Designing a helical minibinder for a CYTH domain protein

The target is a CYTH domain-containing protein from Oscillospiraceae. Its binding site is a stretch of beta strands and adjoining loops, with exposed hydrophobic side chains among polar and charged ones.

Target sequence: MKETEYKFLVDRKKFYEIMQLIKDRYTDAEYKDVIQINYYYDTDDNYLLSNHTTLRARQTENSLRLELKESQQLTGNDYSTANETCMDIERLKSDITLESGKFAWIPFSLQGELITHRTSIRPSDSLSIDFDVNFYLGKCDYEIEMEFKDMAEKGTKVLVDKLELMQYINTVGGKARRFFLYKAETL

The binder has 64 residues and meets this site with two helices.

Starting sequence: MSEAMRLIDQFPDLTDGYQELSRRPPGPSPQERQAFEDLYREIRREIRRALERSREEFRRARRR

Predicted complex (target, then binder):
């Protein structure tokens, strides 16, 4: 499934300021709070990461899903796209081997976990906003994701500009990349 | 509010406090570092267990 989204990294104070502004703007929208544990799988030398790919088992209160995300970076756009495939699994394993596709028959081992408290709001059928507090390897960071369908591209850009979020565009990388970069620095 | 949410609410202040200590010379002592790492691992383990219990309860409820 194709995903199109802005990603922003902010400090703790800005994170809650923006969250409050969004709550004040969309007073009728539902909020959901979920806890996610992302279990990252790769080779010890980061073969998947080096191929712009993430393999993770994502656990919530009611699901455990194996997800393969292949990132695609579009030059000239402030948002990113990715292809994601997923399936439910019964339990976590120390090693995972895929049975088809480009990365089939390679054993990937569990490399660690990242825990997210996600506060989600869905202002419309075509726009989703996630406020993520992420905890990994003793670190905490604050991330805002705005995922949109093509019909909402212009409206989402206007919202991003009104919130003055462009200066916080995430240039470091997604959750998996940040996890593995920090792991290399500290372990 | 689930048990996992209550447990995770401890992390922002815990990590901010430790990061602040790490920015200031001389930084955390070995004992402070070990205590932080132990507490962090313990809370993460409890969150994992809480989520797995909730998932098991969810699966049982759907089967009924």
């Amino acid at each position: 499934m194709k995903e199109t989204e802005y990603k922003f990294l902010v400090d703790r104070k800005k994170f809650y300021e923006i969250m409050q502004l969004i709550k004040d703007r969309y007073t009728d929208a539902e909020y959901k709070d979920v806890i996610q544990i992302n279990y990252y799988y790769d080779t010890d030398d980061n073969y998947l990461l080096s191929n712009h790919t993430t393999l993770r088992a994502r656990q919530t209160e009611n699901s455990l899903r194996l997800e393969l995300k292949e990132s695609q970076q579009l030059t000239g756009n402030d948002y990113s796209t990715a292809n994601e495939t997923c399936m439910d699994i019964e339990r976590l394993k120390s090693d995972i081997t895929l049975e088809s596709g480009k990365f089939a028959w390679i054993p990937f081992s569990l490399q660690g976990e990242l825990i997210t408290h996600r506060t989600s709001i869905r202002p419309s059928d075509s726009l989703s906003i996630d406020f993520d507090v992420n905890f990994y390897l003793g670190k905490c960071d604050y991330e805002i994701e705005m995922e949109f369908k093509d019909m909402a591209e212009k409206g989402t850009k206007v919202l991003v500009d009104k919130l003055e979020l462009m200066q916080y565009i995430n240039t470091v990388g997604g959750k998996a990349r940040r996890f593995f970069l920090y792991k290399a620095e500290t372990l | 509010m689930s048990e996992a949410m209550r447990l995770i609410d401890q992390f922002p202040d815990l990590t901010d406090g430790y990061q602040e200590l790490s920015r200031r010379p001389p930084g955390p002592s070995p004992q402070e570092r070990q205590a932080f790492e132990d507490l962090y691992r313990e809370i993460r383990r409890e969150i994992r267990r809480a989520l797995e219990r909730s998932r098991e309860e969810f699966r049982r409820a759907r089967r009924r």

Every structure and outcome here comes from computation, and none from measurement. Each design makes substitutions in the binder and is compared with the running best, initially the starting sequence.

1. Problem: What follows from F to H at position 36, where the phenylalanine in helix 2 rests against target G138? Solution: The calculation strongly disfavors it, and F36 stays. No reliable binding arrangement emerges, so there are no new contacts to inspect. Glycine leaves its backbone exposed, and a nonpolar ring probably covers that surface better than the smaller, more polar histidine.

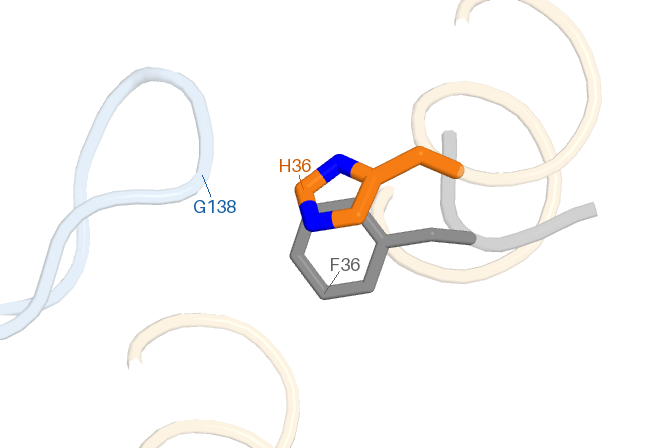
F to H at position 36 beside target G138, with the old side chain gray, the new one orange and the target blue. Each close-up shows one of several predicted models, with close polar atoms joined by dashes; the text goes by what most predictions agree on, which may be fewer bonds.

2. Problem: How does the design fare with F to M at position 11 and S to E at position 54? In helix 1, F11 touches target F135, and in helix 2, S54 touches target E61. Solution: Predicted affinity rises, and both substitutions enter the running best. Each new residue keeps the same partner. Binder R55 gains contact with target E61 but loses a hydrogen bond to target I89, and binder I8 leaves target I115. Flexible methionine may fit F135 better, though this design cannot separate the substitutions.

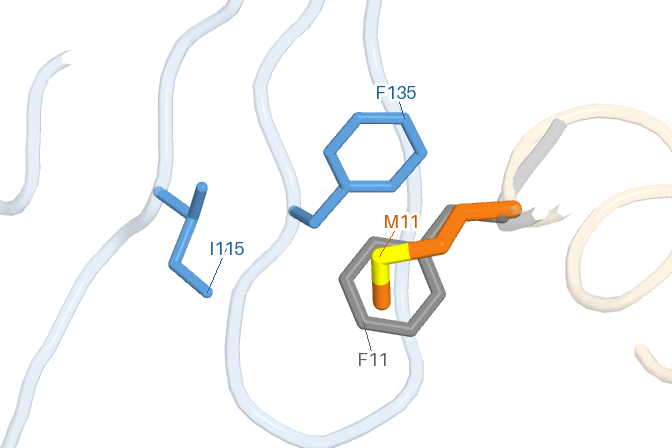
F to M at position 11, with target I115 and F135.

3. Problem: What does P to L at position 12 do, given that this helix 1 proline also touches target F135? Solution: It is predicted to stabilize the complex and is carried forward. Leucine keeps the F135 contact, although some contacts elsewhere disappear, including the salt bridge from binder D13 to target R12. Leucine likely helps by restoring the backbone hydrogen bond donor that proline lacks while still offering a nonpolar surface.

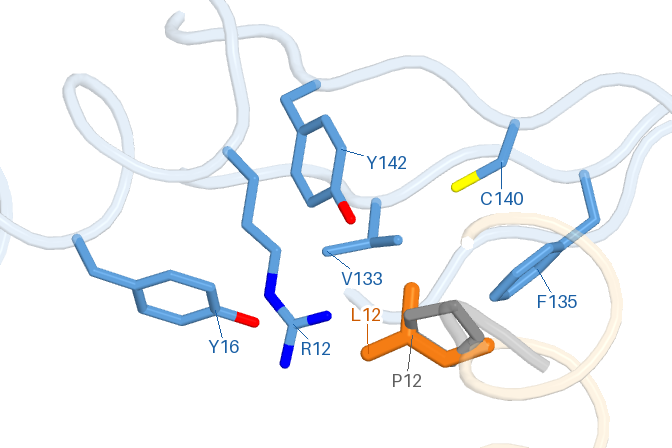
P to L at position 12, with target residues including R12, V133, F135 and Y142.

4. Problem: What comes of combining T to F at position 15, G to A at position 17 and R to V at position 44? In helix 1, T15 grazes target F135, G138 and C140, and G17 has no lasting contact. In helix 2, R44 touches target I115 and forms a salt bridge with E113. Solution: The combination is computed to be favorable and becomes the running best. F15 lies against target F135, G138, K139 and C140, while A17 stays off the interface. V44 keeps both neighbors without the salt bridge, and binder R48 gains a hydrogen bond to target Y39. Fuller packing by F15 and alanine's preference for helices are plausible reasons, but neither is isolated.

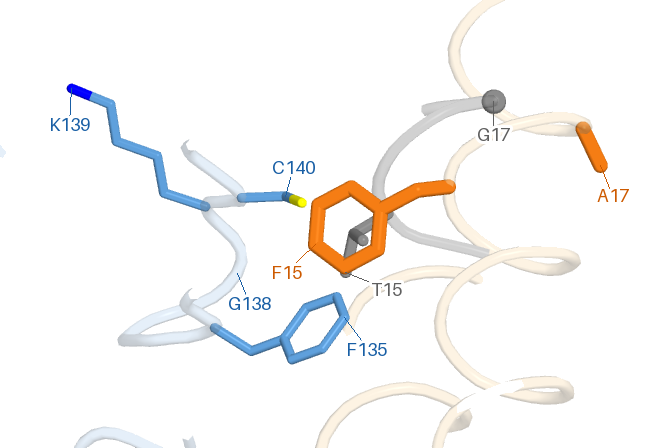
T to F at position 15 and G to A at position 17, with target F135, G138, K139 and C140.

5. Problem: What happens with M to L at position 11 and D to E at position 16? M11 touches target F135, and D16, also in helix 1, forms a salt bridge with target R12. Solution: Predicted affinity holds about level, and the running best stands. Both interactions survive, though binder R48 loses its hydrogen bond to target Y39. Each replacement apparently preserves the chemistry its partner needs.

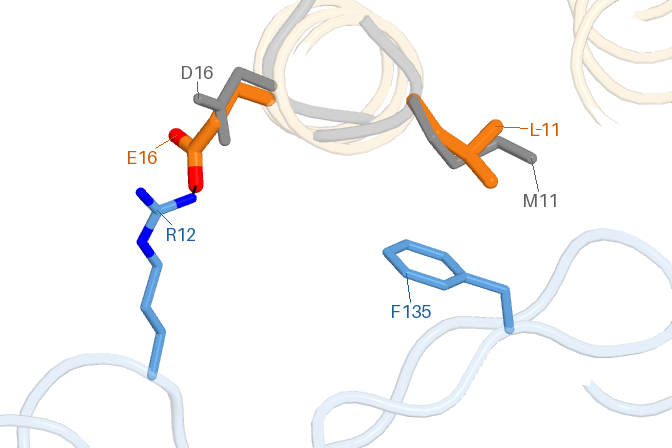
D to E at position 16 and M to L at position 11, with target R12 and F135.

6. Problem: What is the effect of Y to T at position 40? This helix 2 tyrosine lies along target Y136, L137 and G138 and hydrogen bonds to their backbone. Solution: The substitution is predicted to destabilize the complex, so Y40 remains. Threonine makes no lasting contact with the target. It has a hydroxyl too, but is probably too short to bring it to the loop.

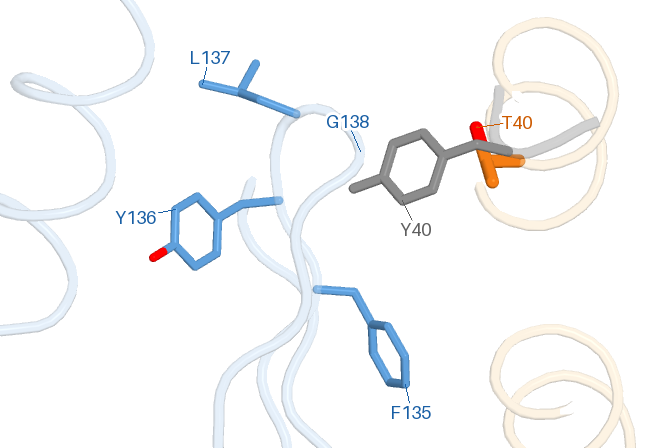
Y to T at position 40, with target F135, Y136, L137 and G138.

7. Problem: How do F to E at position 15 and R to I at position 55 fare together? F15 covers target F135 and G138 through C140. In helix 2, R55 lies along target E61 through L64 and hydrogen bonds to the backbone of E61 and E90. Solution: Predicted affinity falls sharply, and neither is kept. E15 loses G138 and K139. I55 retains the backbone bond to E61 and touches target Q59, T60 and N62, but loses S63, L64 and E90. Binder E54 also sits near the like charge of target E61. Charge on a largely nonpolar patch and shorter reach at 55 may both contribute.

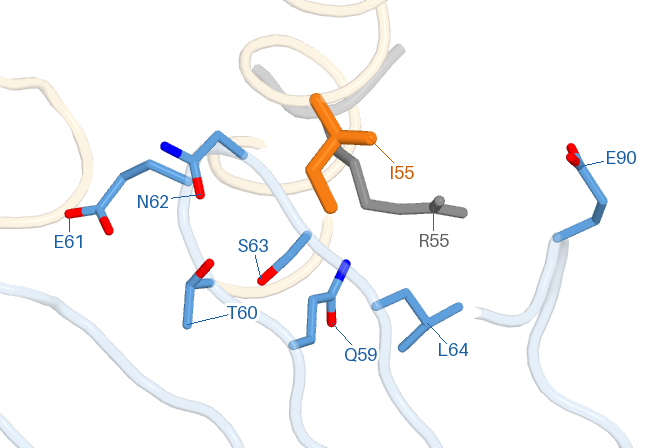
R to I at position 55, with target Q59 through L64 and E90.

8. Problem: Where does E to P at position 54 lead, when the glutamate rests against target E61? Solution: The design is disfavored by the calculation and set aside. Proline still touches E61, but binder R55 loses target N62, and the salt bridges from binder R48 and R59 to target E113 and E90, respectively, disappear. Proline probably distorts helix 2 and shifts these neighbors.

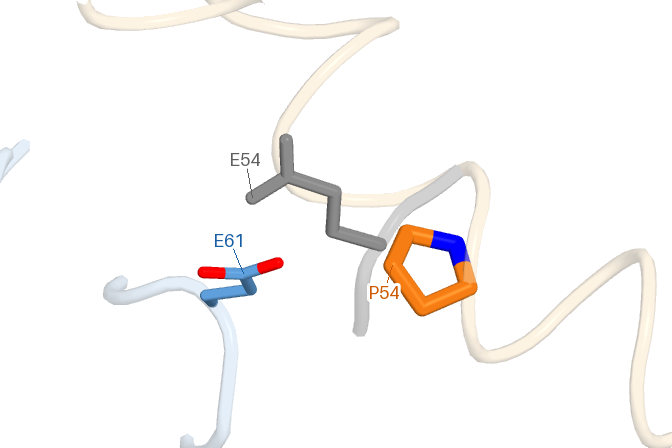
E to P at position 54, with target E61.

9. Problem: What results from I to L at position 8 together with R to I at position 55? In helix 1, I8 touches target I35, H117 and F135, while R55 spans the target's E61 loop and the E90 backbone. Solution: This pair is computed to be unfavorable and is dropped. L8 keeps the same partners, whereas I55 again loses S63, L64 and E90, although binder R59 picks up a bond to the E90 backbone. Losing arginine's reach is the likelier cause, but an effect of L8 cannot be excluded.

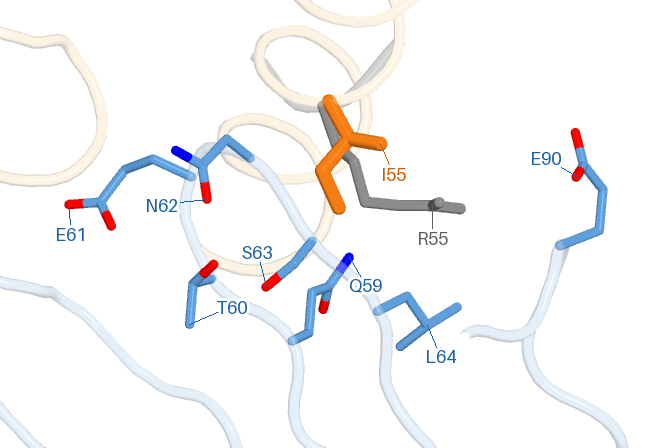
R to I at position 55, with target E90 and the stretch from Q59 to L64.

10. Problem: What should we expect from F to W at position 15 and V to E at position 44? F15 covers the patch around target F135 and C140, and V44 touches target E113 and I115. Solution: The calculation finds little difference, so the running best is unchanged. W15 touches target K139 and C140 but loses F135 and G138. E44 keeps I115 while approaching the like charge of E113. A new hydrogen bond from binder Y40 to the K139 backbone may offset these apparent costs.

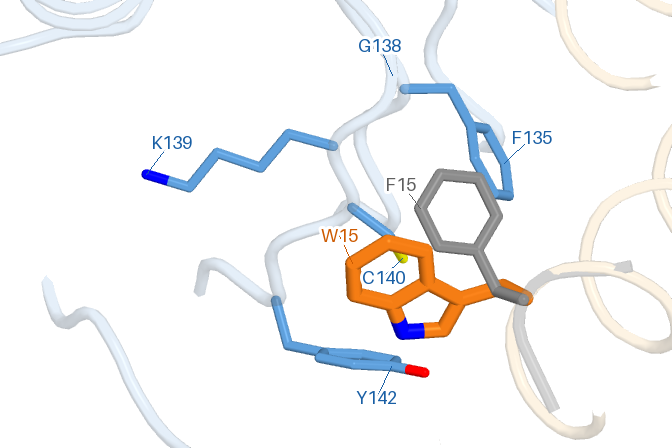
F to W at position 15, with target F135, G138, K139, C140 and Y142.

11. Problem: How does the complex respond to F to V at position 58, where the ring, late in helix 2, touches target N62? Solution: Predicted affinity hardly moves, and F58 is retained. Valine also touches N62, suggesting that this contact needs no aromatic ring.

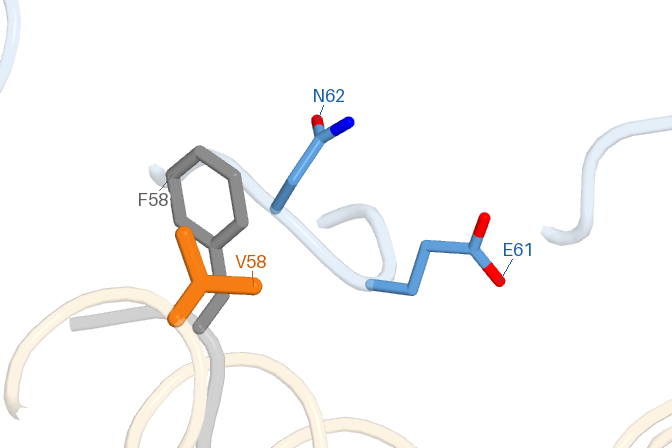
F to V at position 58, with target E61 and N62.

12. Problem: What about L to I at position 12, where leucine sits against target F135? Solution: The substitution is computed to be about neutral, and L12 stays. Isoleucine meets the same ring, which seems to accept either branching pattern.

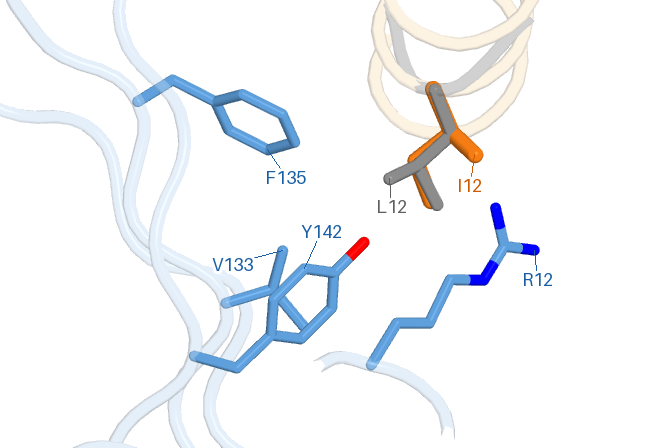
L to I at position 12, with target R12, V133, F135 and Y142.

13. Problem: What does the charge reversal E to K at position 52 do, given that this helix 2 glutamate hydrogen bonds to target Q59? Solution: The calculation has no clear preference, and E52 remains. Lysine only brushes Q59, while binder I47 gains contact with target I37 and binder R55 bonds to the backbone of target I89. The original bond may be worth little, or these gains may compensate.

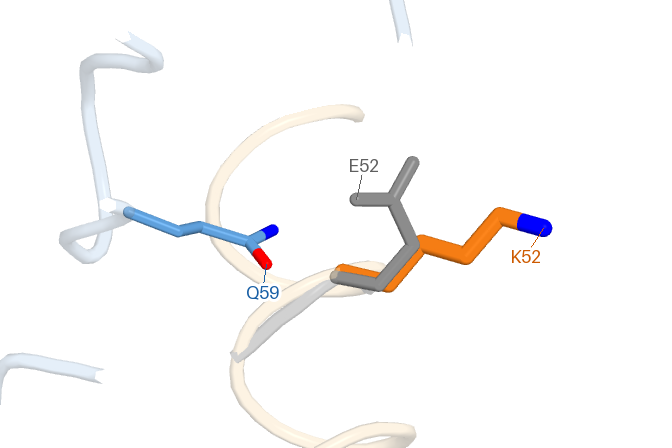
E to K at position 52, with target Q59.

14. Problem: What follows from F to D at position 15 with L to A at position 51? F15 covers the target's F135 patch, and L51 in helix 2 nestles among target I35, I37, Q59, T60 and E61. Solution: Predicted affinity falls, and the running best stands. D15 only skims target G138 and C140, and A51 scarcely reaches I37 and Q59. Lost hydrophobic packing is the likely cause, with each position's share unknown.

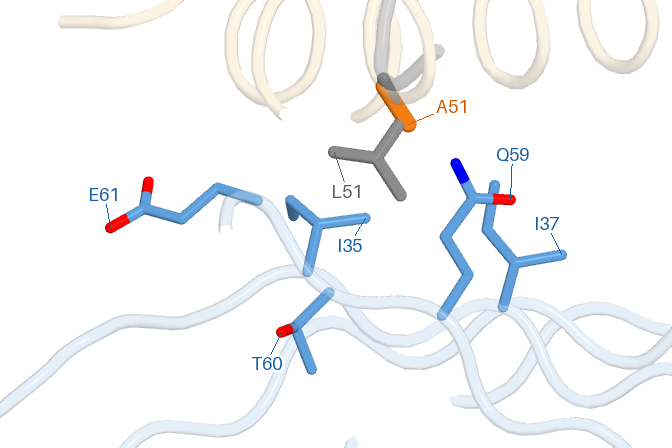
L to A at position 51, with target I35, I37, Q59, T60 and E61.

15. Problem: How does the design fare with M to F at position 11, F to T at position 15 and Y to W at position 40? M11 and F15 share target F135, F15 extends to C140, and Y40 bonds to the target backbone from Y136 to G138. Solution: The combination is predicted to destabilize the complex greatly and is discarded. F11 touches target I115 and F135, but T15 makes only glancing contact. W40 rests against target F135, Y136 and G138 without tyrosine's hydrogen bonds. Loosening both helices' hold on one loop may explain the large effect, though no single substitution can be blamed.

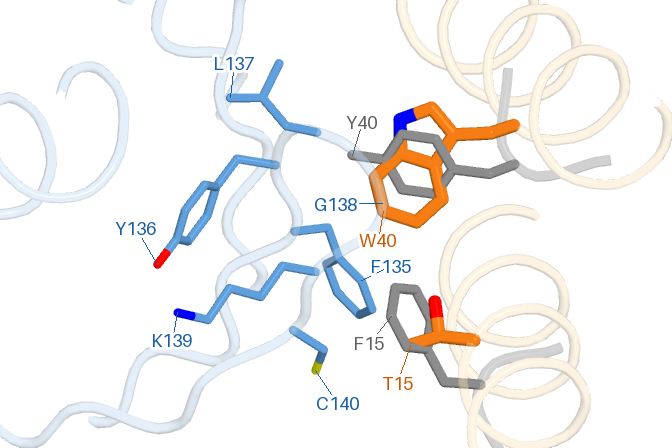
Y to W at position 40 and F to T at position 15, with target F135 through C140.

16. Problem: What comes of M to Q at position 5 and F to W at position 58? Early in helix 1, M5 touches target I35 and H117, while F58 touches target N62. Solution: Computed stability is much the same, and neither is adopted. Q5 trades its packing for a hydrogen bond to H117, and W58 keeps N62. Both positions lie at the ends of the contact region, which may explain the tolerance.

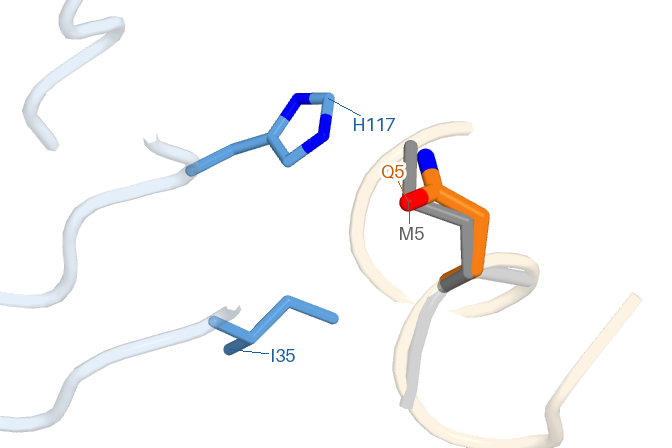
M to Q at position 5, with target I35 and H117.

17. Problem: What happens with M to G at position 5, which removes the side chain touching target I35 and H117? Solution: Predicted affinity is essentially unchanged, and M5 stays. Glycine only grazes I35, binder R48 loses its bonds to target Y39 and E113, and binder L51 leaves target Q59. The contacts do not explain why these losses cost so little.

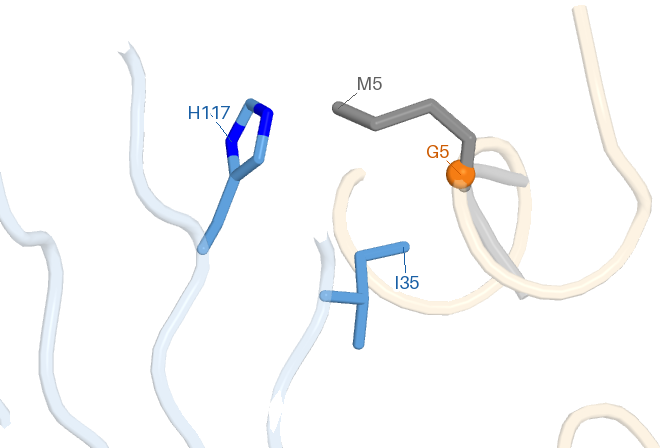
M to G at position 5, with target I35 and H117.

18. Problem: What does M to F at position 11 do alone, where methionine lies against target F135? Solution: The calculation disfavors it, and M11 is kept. Phenylalanine still touches F135, but binder R48 loses its bonds to target Y39 and E113, and binder E52 its bond to target Q59. Similar losses are tolerated in other designs, so they are an incomplete explanation. The rigid ring may seat the binder less well than methionine or leucine.

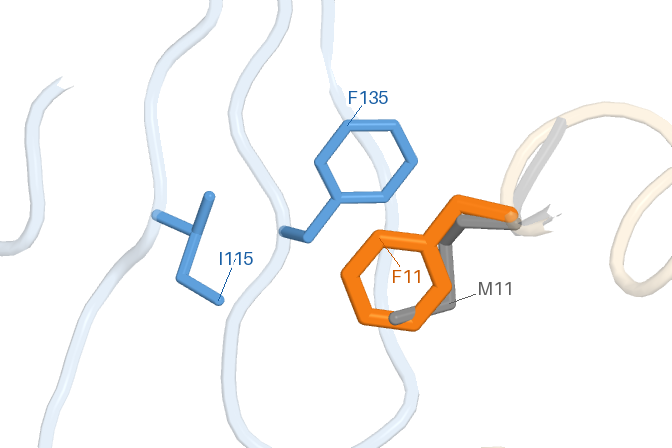
M to F at position 11, with target I115 and F135.

The overall best is design 4, whose predicted interface is confident and which the calculation favors far above the start. It carries M11, L12, F15, A17, V44 and E54.

Final sequence: MSEAMRLIDQMLDLFDAYQELSRRPPGPSPQERQAFEDLYREIVREIRRALEREREEFRRARRR

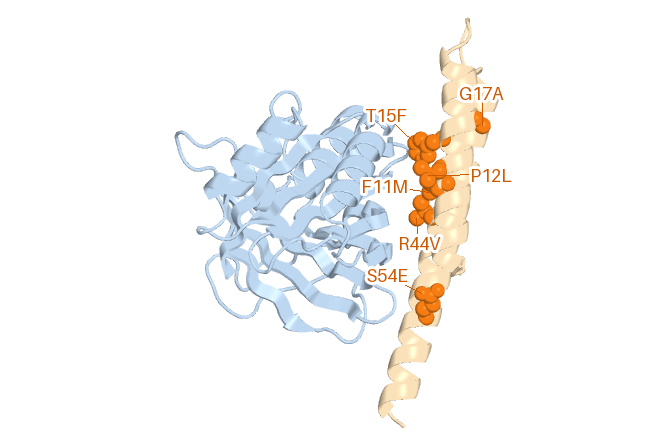
The final complex, with the target pale blue, the binder pale orange and side chains that differ from the start as orange spheres.

On helix 1, the predictions favor nonpolar side chains around target F135: I8, methionine or leucine at 11, leucine or isoleucine at 12, and probably an aromatic at 15, although that position never changes alone. An acidic residue at 16 pairs with target R12.

On helix 2, they favor phenylalanine at 36 against target G138 and tyrosine at 40 to hydrogen bond with that loop's backbone. Combined substitutions also point to leucine at 51 against target I35 and I37, and arginine at 55 to reach from the target's E61 loop to E90. Binder positions 5, 52 and 58 tolerate the replacements tried.

The predictions argue against proline at 12 or 54, phenylalanine at 11, histidine at 36 and threonine at 40. With less certainty, they disfavor small or acidic residues at 15, tryptophan at 40 and shorter side chains at 51 and 55.